The starting design was a nanobody (VHH), modelled against a mostly helical patch on a BolA family transcriptional regulator from Pseudomonadota. The structures and every effect on binding described here came from computation, and none was measured.

Target: MSTPVIADMRSALESALAPRSLEIIDDSARHVGHTGARGGGHFRVTLVAEAFRGRSQLERHRLVYAALAPLMSGAVHAVNIIARAPDESV

Starting nanobody: DVQLVESGGGLVQPGGSLRLSCAASESISSIKGLAWYRQGPGEQRELVAVIIFTSFTMYADSVKGRFTISRDNAKNMVYLLMSNLRPEDTAVYYCNRVGRRPWGQGTQVTVSS

Predicted structure:
Amino acid sequence: MSTPVIADMRSALESALAPRSLEIIDDSARHVGHTGARGGGHFRVTLVAEAFRGRSQLERHRLVYAALAPLMSGAVHAVNIIARAPDESV
Amino acid sequence: DVQLVESGGGLVQPGGSLRLSCAASESISSIKGLAWYRQGPGEQRELVAVIIFTSFTMYADSVKGRFTISRDNAKNMVYLLMSNLRPEDTAVYYCNRVGRRPWGQGTQVTVSS
Repeated sequence: MSTPVIADMRSALESALAPRSLEIIDDSARHVGHTGARGGGHFRVTLVAEAFRGRSQLERHRLVYAALAPLMSGAVHAVNIIARAPDESV
Repeated sequence: DVQLVESGGGLVQPGGSLRLSCAASESISSIKGLAWYRQGPGEQRELVAVIIFTSFTMYADSVKGRFTISRDNAKNMVYLLMSNLRPEDTAVYYCNRVGRRPWGQGTQVTVSS
């Protein structure tokens, strides 16, 4: 399992964005056959953060990728991001 | 918690410039996300500028192109360079880690003719 990678991702996101909630799921099984060629896992990241208030989805994704940048050259290949501000309903 | 103290505010005419400083009580080298916030009269606190690591920056649309955030880890400082100031920039400005509530007194910026 990718537990050490998830711990690293959680630490990076918490230190950069201080999200109010953060869920990270290893989604690599849904992408079987492509992970080995690209050398990393596929993750689904769901988070709520004040930093997202008033920002577009593109900007929110850029913040998340900036926080994860040290991991994106190795253990983290792809990230599906669900990013909400605290006052947003589903 | 690292204590962050803002300074450099003041009264300035529209079109003017100011540089705000934020001095940390401890090393900020391990803090990945730092930000400036502001709160105008009767308004909610707004995230104005973010710096992640040493070089990724992002700004509120209202200040993009006019404000620049930077950090100096060796001096434990965060800066906000504000140029082409407008009356709407009048607010108390706060520095803190991204996502944390500002806890200092902030520094007042007043833009008035």

With residues numbered sequentially along each chain, CDR2 supplied much of the interface. Its Ile52 lay against target Ala16 and Ala66, Phe53 against Ala66, Ala67 and Pro70, and Phe56 and Met58 around Arg62 and Leu63. The backbone of binder Tyr59 hydrogen-bonded to target Arg55. Lys32 in CDR1 met target Ser15 and Ala16, and Val98 in CDR3 met Leu17. In the framework, Leu47 touched target Ala51, while Asp61 sat near the target's similarly charged Glu59.

Swapping binder phenylalanine 56 to leucine made predicted affinity far lower. The ring had rested against target Arg62, Leu63 and Ala66, and the variant had no reliable pose. Leucine is also hydrophobic, but may have lacked the breadth to cover this surface.

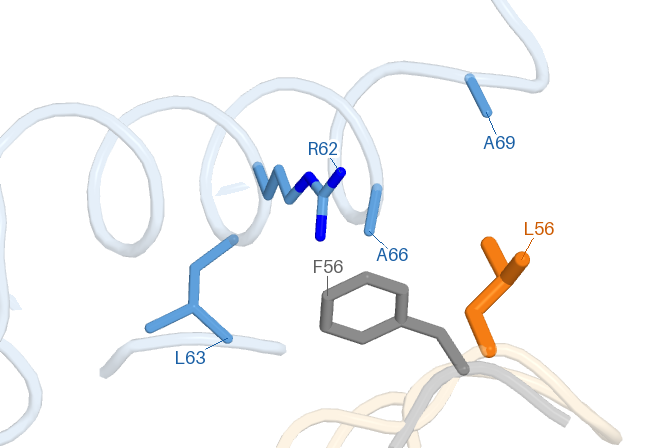
Phenylalanine 56 to leucine, with the old side chain gray, the new one orange, and target Arg62, Leu63, Ala66 and Ala69 blue. The close-ups each come from a single predicted structure, whose polar contacts are dashed; some don't hold up in repeat predictions, and the text doesn't count them.

A variant taking CDR3 glycine 99 to threonine scored far below the start. Glycine had only grazed target Leu17 and Ala18, yet without it the binder could not be placed with confidence. A branched side chain may have crowded that spot or restricted the loop.

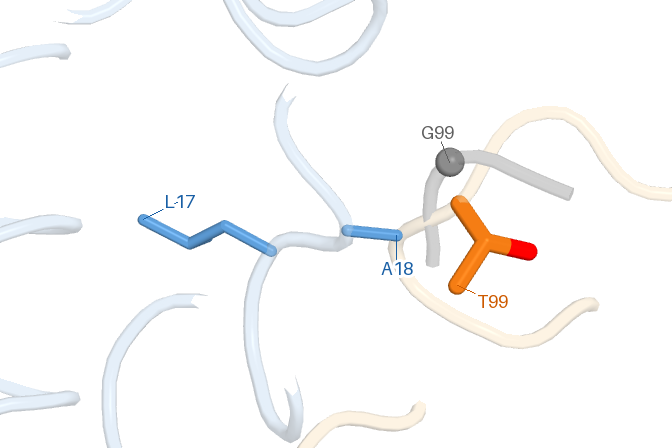
Glycine 99 to threonine, beside target Leu17 and Ala18.

Changing CDR2 methionine 58 to phenylalanine greatly underperformed the start in silico. Methionine had lain among target Arg55, Glu59, Arg62 and Leu63. No dependable pose emerged, perhaps because a rigid ring could not follow the path of the flexible chain.

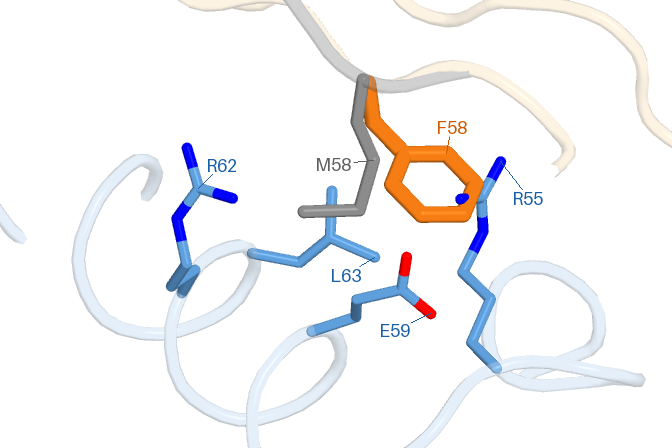
Methionine 58 to phenylalanine, overlaid on the earlier pose with target Arg55, Glu59, Arg62 and Leu63.

With the swap of binder methionine 58 to asparagine, predicted affinity was far lower than at the start. The placement was uncertain. A short polar amide was probably a poor substitute against target Leu63 and the carbon stems of the charged residues nearby.

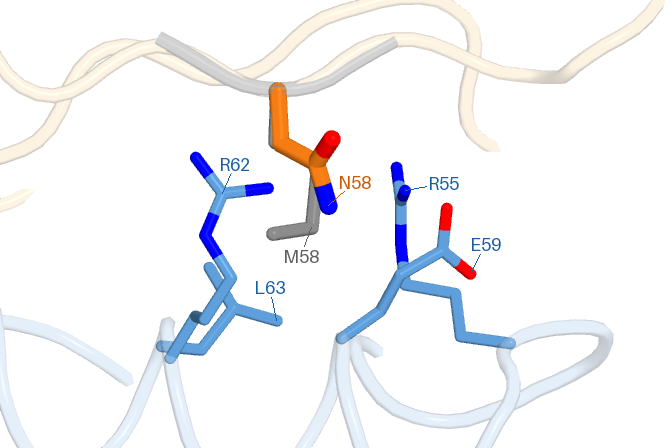
Methionine 58 to asparagine, overlaid on the earlier pose with target Arg55, Glu59, Arg62 and Leu63.

In CDR1, glycine 33 to glutamate scored far below the starting design. Glycine had brushed target Ser15 and Ala16, and the variant found no convincing position. There may have been too little room, or too little water, for a long charged side chain.

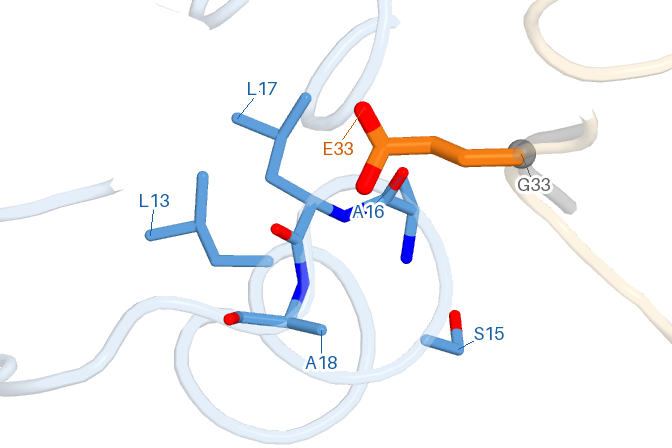
Glycine 33 to glutamate, overlaid on the earlier pose near target Ser15, Ala16 and Leu17.

The swap of binder glycine 99 to leucine underperformed the start in silico by a wide margin. Glycine's faint contact with target Leu17 and Ala18 gave way to an unreliable pose. Since polar threonine and nonpolar leucine fared alike, space or backbone freedom seemed to matter more than polarity.

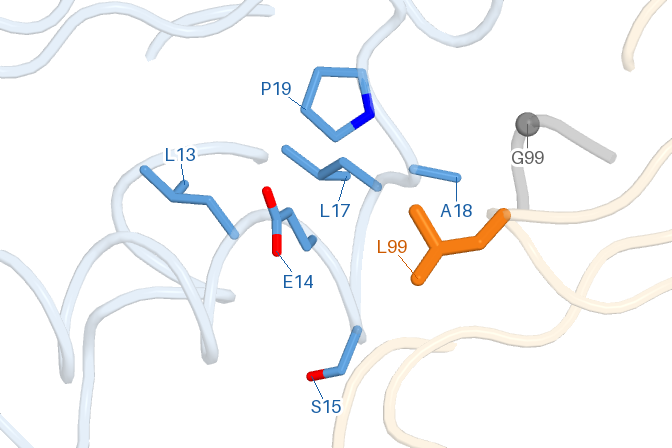
Glycine 99 to leucine, overlaid on the earlier pose near target Glu14, Leu17 and Ala18.

Taking CDR2 phenylalanine 53 to tryptophan gave higher predicted affinity than the start. Tryptophan still lay against target Ala67 and Pro70, and it hydrogen-bonded to the backbone of Ala66 and Ala67. Its ring NH offered a donor that phenylalanine lacks, a plausible source of the gain. Binder Lys32 and Gly33 also formed backbone-to-backbone bonds with target Ser15, although binder Phe56 lost target Leu63 and binder Arg101 approached the target's likewise positive Arg20. This variant became the current lead.

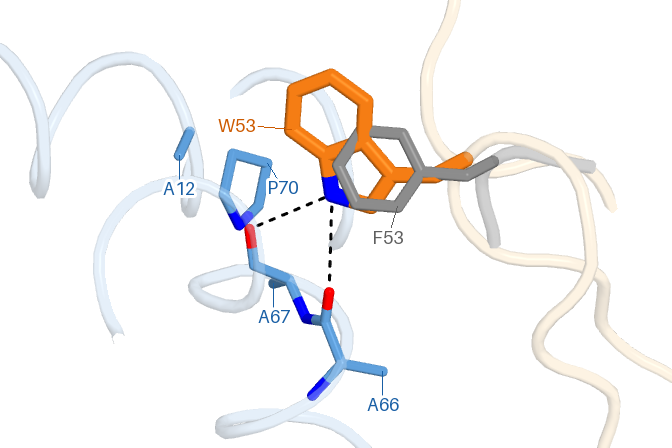
Phenylalanine 53 to tryptophan, with target Ala12, Ala66, Ala67 and Pro70.

Changing CDR1 isoleucine 31 to threonine scored about level with the current lead. Isoleucine had made no consistent contact, and threonine only skimmed target Ser15. New backbone hydrogen bonds from binder Ser30 and Lys32 to that serine brought no evident benefit, and the swap was not kept.

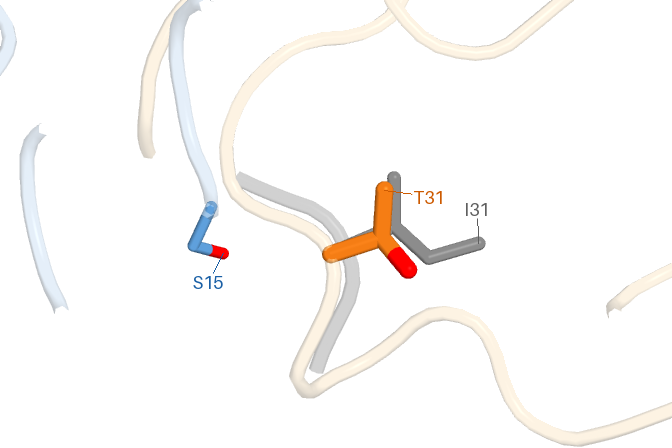
Isoleucine 31 to threonine, near target Ser15.

For CDR2 threonine 57 to aspartate, predicted affinity was far lower than the current lead's. Neither residue steadily touched the target, but binder Lys32 and Gly33 lost their bonds to the backbone of target Ser15. Binder Arg101 also left the vicinity of target Arg20. The damage appeared indirect, and the contacts did not reveal how it arose.

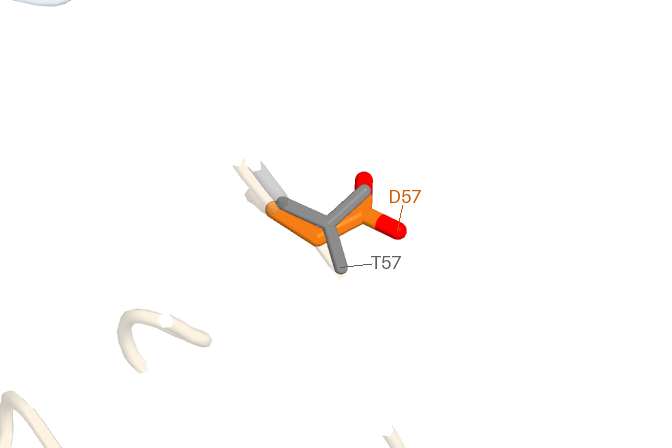
Threonine 57 to aspartate, with the old binder overlaid on the new pose and no target residue near enough to draw.

Swapping binder tryptophan 53 to glutamine outperformed the current lead in silico. Glutamine gave up the hydrogen bond to target Ala66 but kept the one to the Ala67 backbone, along with packing against Ala67 and Pro70. Binder Ile52 now reached Ala67 too, and the backbones of binder Ser30 and Lys32 bonded to target Ser15, though Lys32 lost its bond to that serine's backbone. The like-charge pairing of binder Arg101 with target Arg20 disappeared. A slimmer donor may have let the surrounding loops settle better, and Gln53 was carried forward.

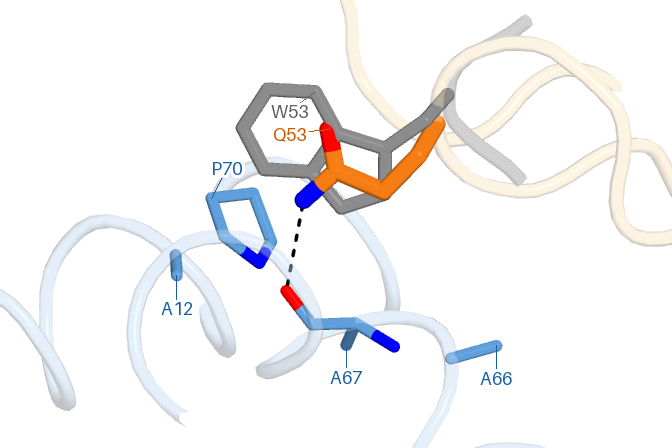
Tryptophan 53 to glutamine, with target Ala12, Ala66, Ala67 and Pro70.

A variant changing CDR1 lysine 32 to tryptophan scored far below the current lead. Lysine had lain along target Ser15 and Ala16, its backbone bonded to Ser15. The binder now took a different pose, with tryptophan against target Tyr65 and Ala69, suggesting that the bulky ring did not suit the original site.

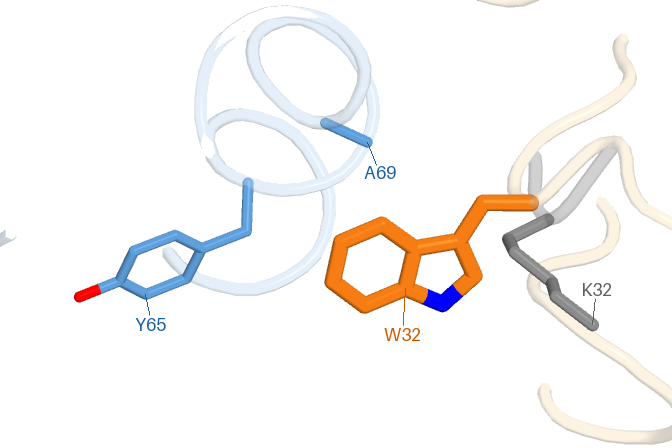
Lysine 32 to tryptophan, with the old binder overlaid on the new pose beside target Tyr65 and Ala69.

After the swap of CDR2 isoleucine 52 to arginine, predicted affinity was much lower than the current lead's. Isoleucine had covered target Ala16, Ala66 and Ala67, and the variant had no trustworthy placement. Those methyl groups probably offered nothing to offset burying a large charged group.

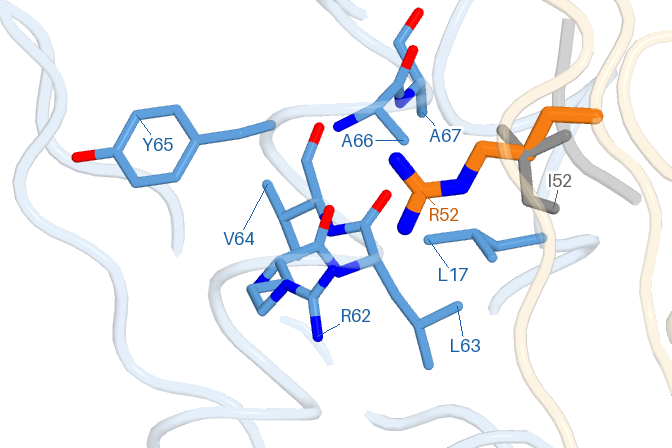
Isoleucine 52 to arginine, overlaid on the earlier pose near target Leu17, Leu63, Ala66 and Ala67.

Changing CDR1 serine 30 to tyrosine left predicted affinity essentially unchanged. Both residues hydrogen-bonded to target Ser15 through their own backbone, which likely explained why the side chain mattered little. The current lead kept its serine.

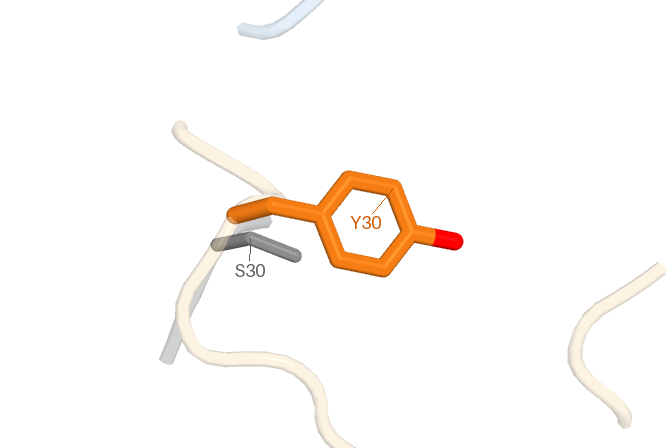
Serine 30 to tyrosine, with no target residue near enough to draw.

The swap of binder isoleucine 52 to threonine heavily underperformed the current lead in silico. No firm pose replaced the packing against target Ala16, Ala66 and Ala67. Threonine is branched like isoleucine but smaller and polar, so together with arginine it pointed to a need for well-fitted hydrocarbon here.

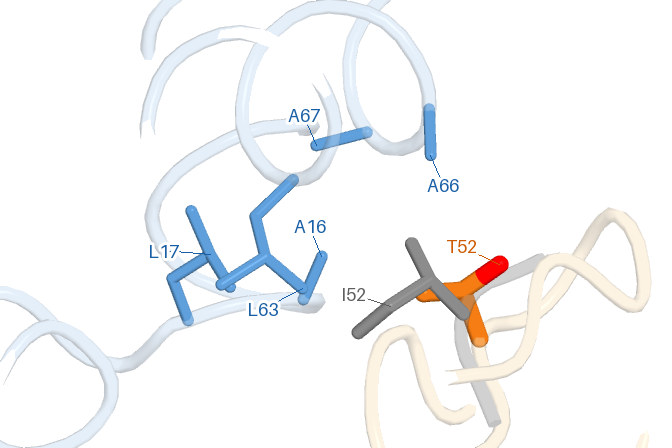
Isoleucine 52 to threonine, overlaid on the earlier pose near target Ala16, Ala66 and Ala67.

In CDR2, tyrosine 59 to aspartate scored above the current lead. Tyrosine by then made only glancing contact with target Arg55, whereas aspartate hydrogen-bonded to it through the binder backbone. Binder Met58 regained its packing against Arg55, and binder Arg100 bonded to the backbone of target Glu14. The negative charge may have helped attract Arg55, although no salt bridge was seen. The swap joined the current lead.

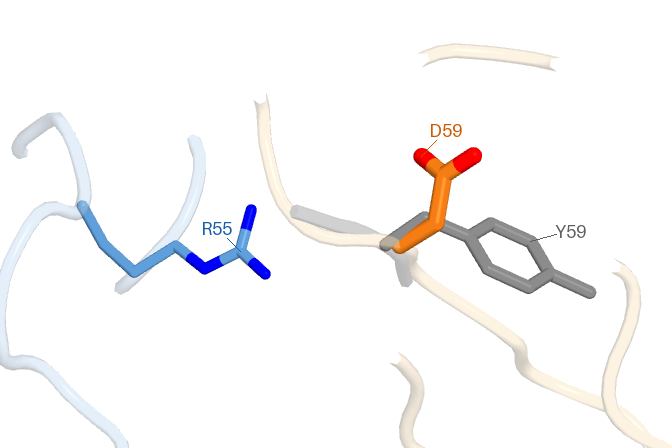
Tyrosine 59 to aspartate, beside target Arg55.

Swapping binder methionine 58 to lysine gave far lower predicted affinity than the current lead. Methionine had rested against target Arg55, Glu59 and Leu63, and the variant could not be positioned reliably. Lysine is similarly long and flexible, but its charge was probably unwelcome beside target Arg55 and Leu63.

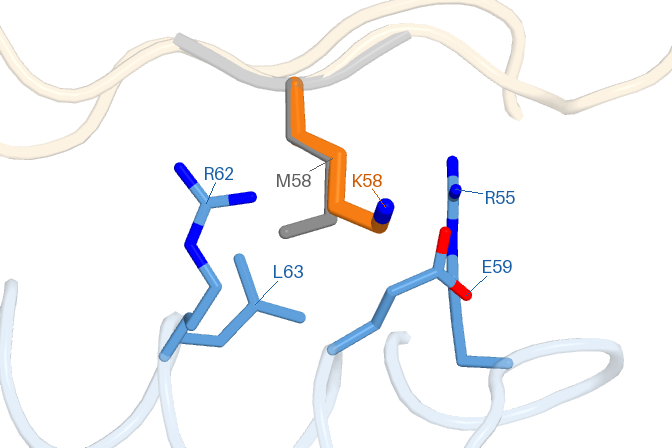
Methionine 58 to lysine, overlaid on the earlier pose with target Arg55, Glu59, Arg62 and Leu63.

The best design overall carried phenylalanine 53 to glutamine, reached by way of tryptophan, and tyrosine 59 to aspartate. Its predicted affinity was far higher than the start's, and its interface was modelled with confidence.

Final nanobody: DVQLVESGGGLVQPGGSLRLSCAASESISSIKGLAWYRQGPGEQRELVAVIIQTSFTMDADSVKGRFTISRDNAKNMVYLLMSNLRPEDTAVYYCNRVGRRPWGQGTQVTVSS

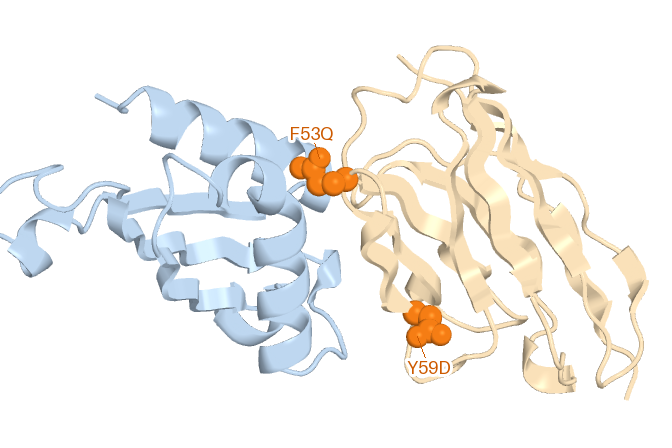
The final complex, with the target pale blue, the binder pale orange, and the changed side chains Gln53 and Asp59 as orange spheres.

Against this target, the predictions favored a closely fitted nonpolar core in CDR2: Ile52 on target Ala16, Ala66 and Ala67, aromatic Phe56 on Arg62 and Ala66, and flexible, uncharged Met58 among Arg55, Glu59 and Leu63. Beside that core, they preferred a side chain at binder position 53 that could donate a hydrogen bond to the target's Ala67 backbone, glutamine more than tryptophan, and aspartate at position 59 near target Arg55. Binder Lys32 was better left in place against target Ser15 and Ala16, while the swaps at positions 30 and 31 made little difference. The predictions disfavored charge, polarity or altered shape in the core, a bulky ring at binder position 32, aspartate at 57, and the side chains tried in place of Gly33 and Gly99, even though those glycines hardly contacted the target.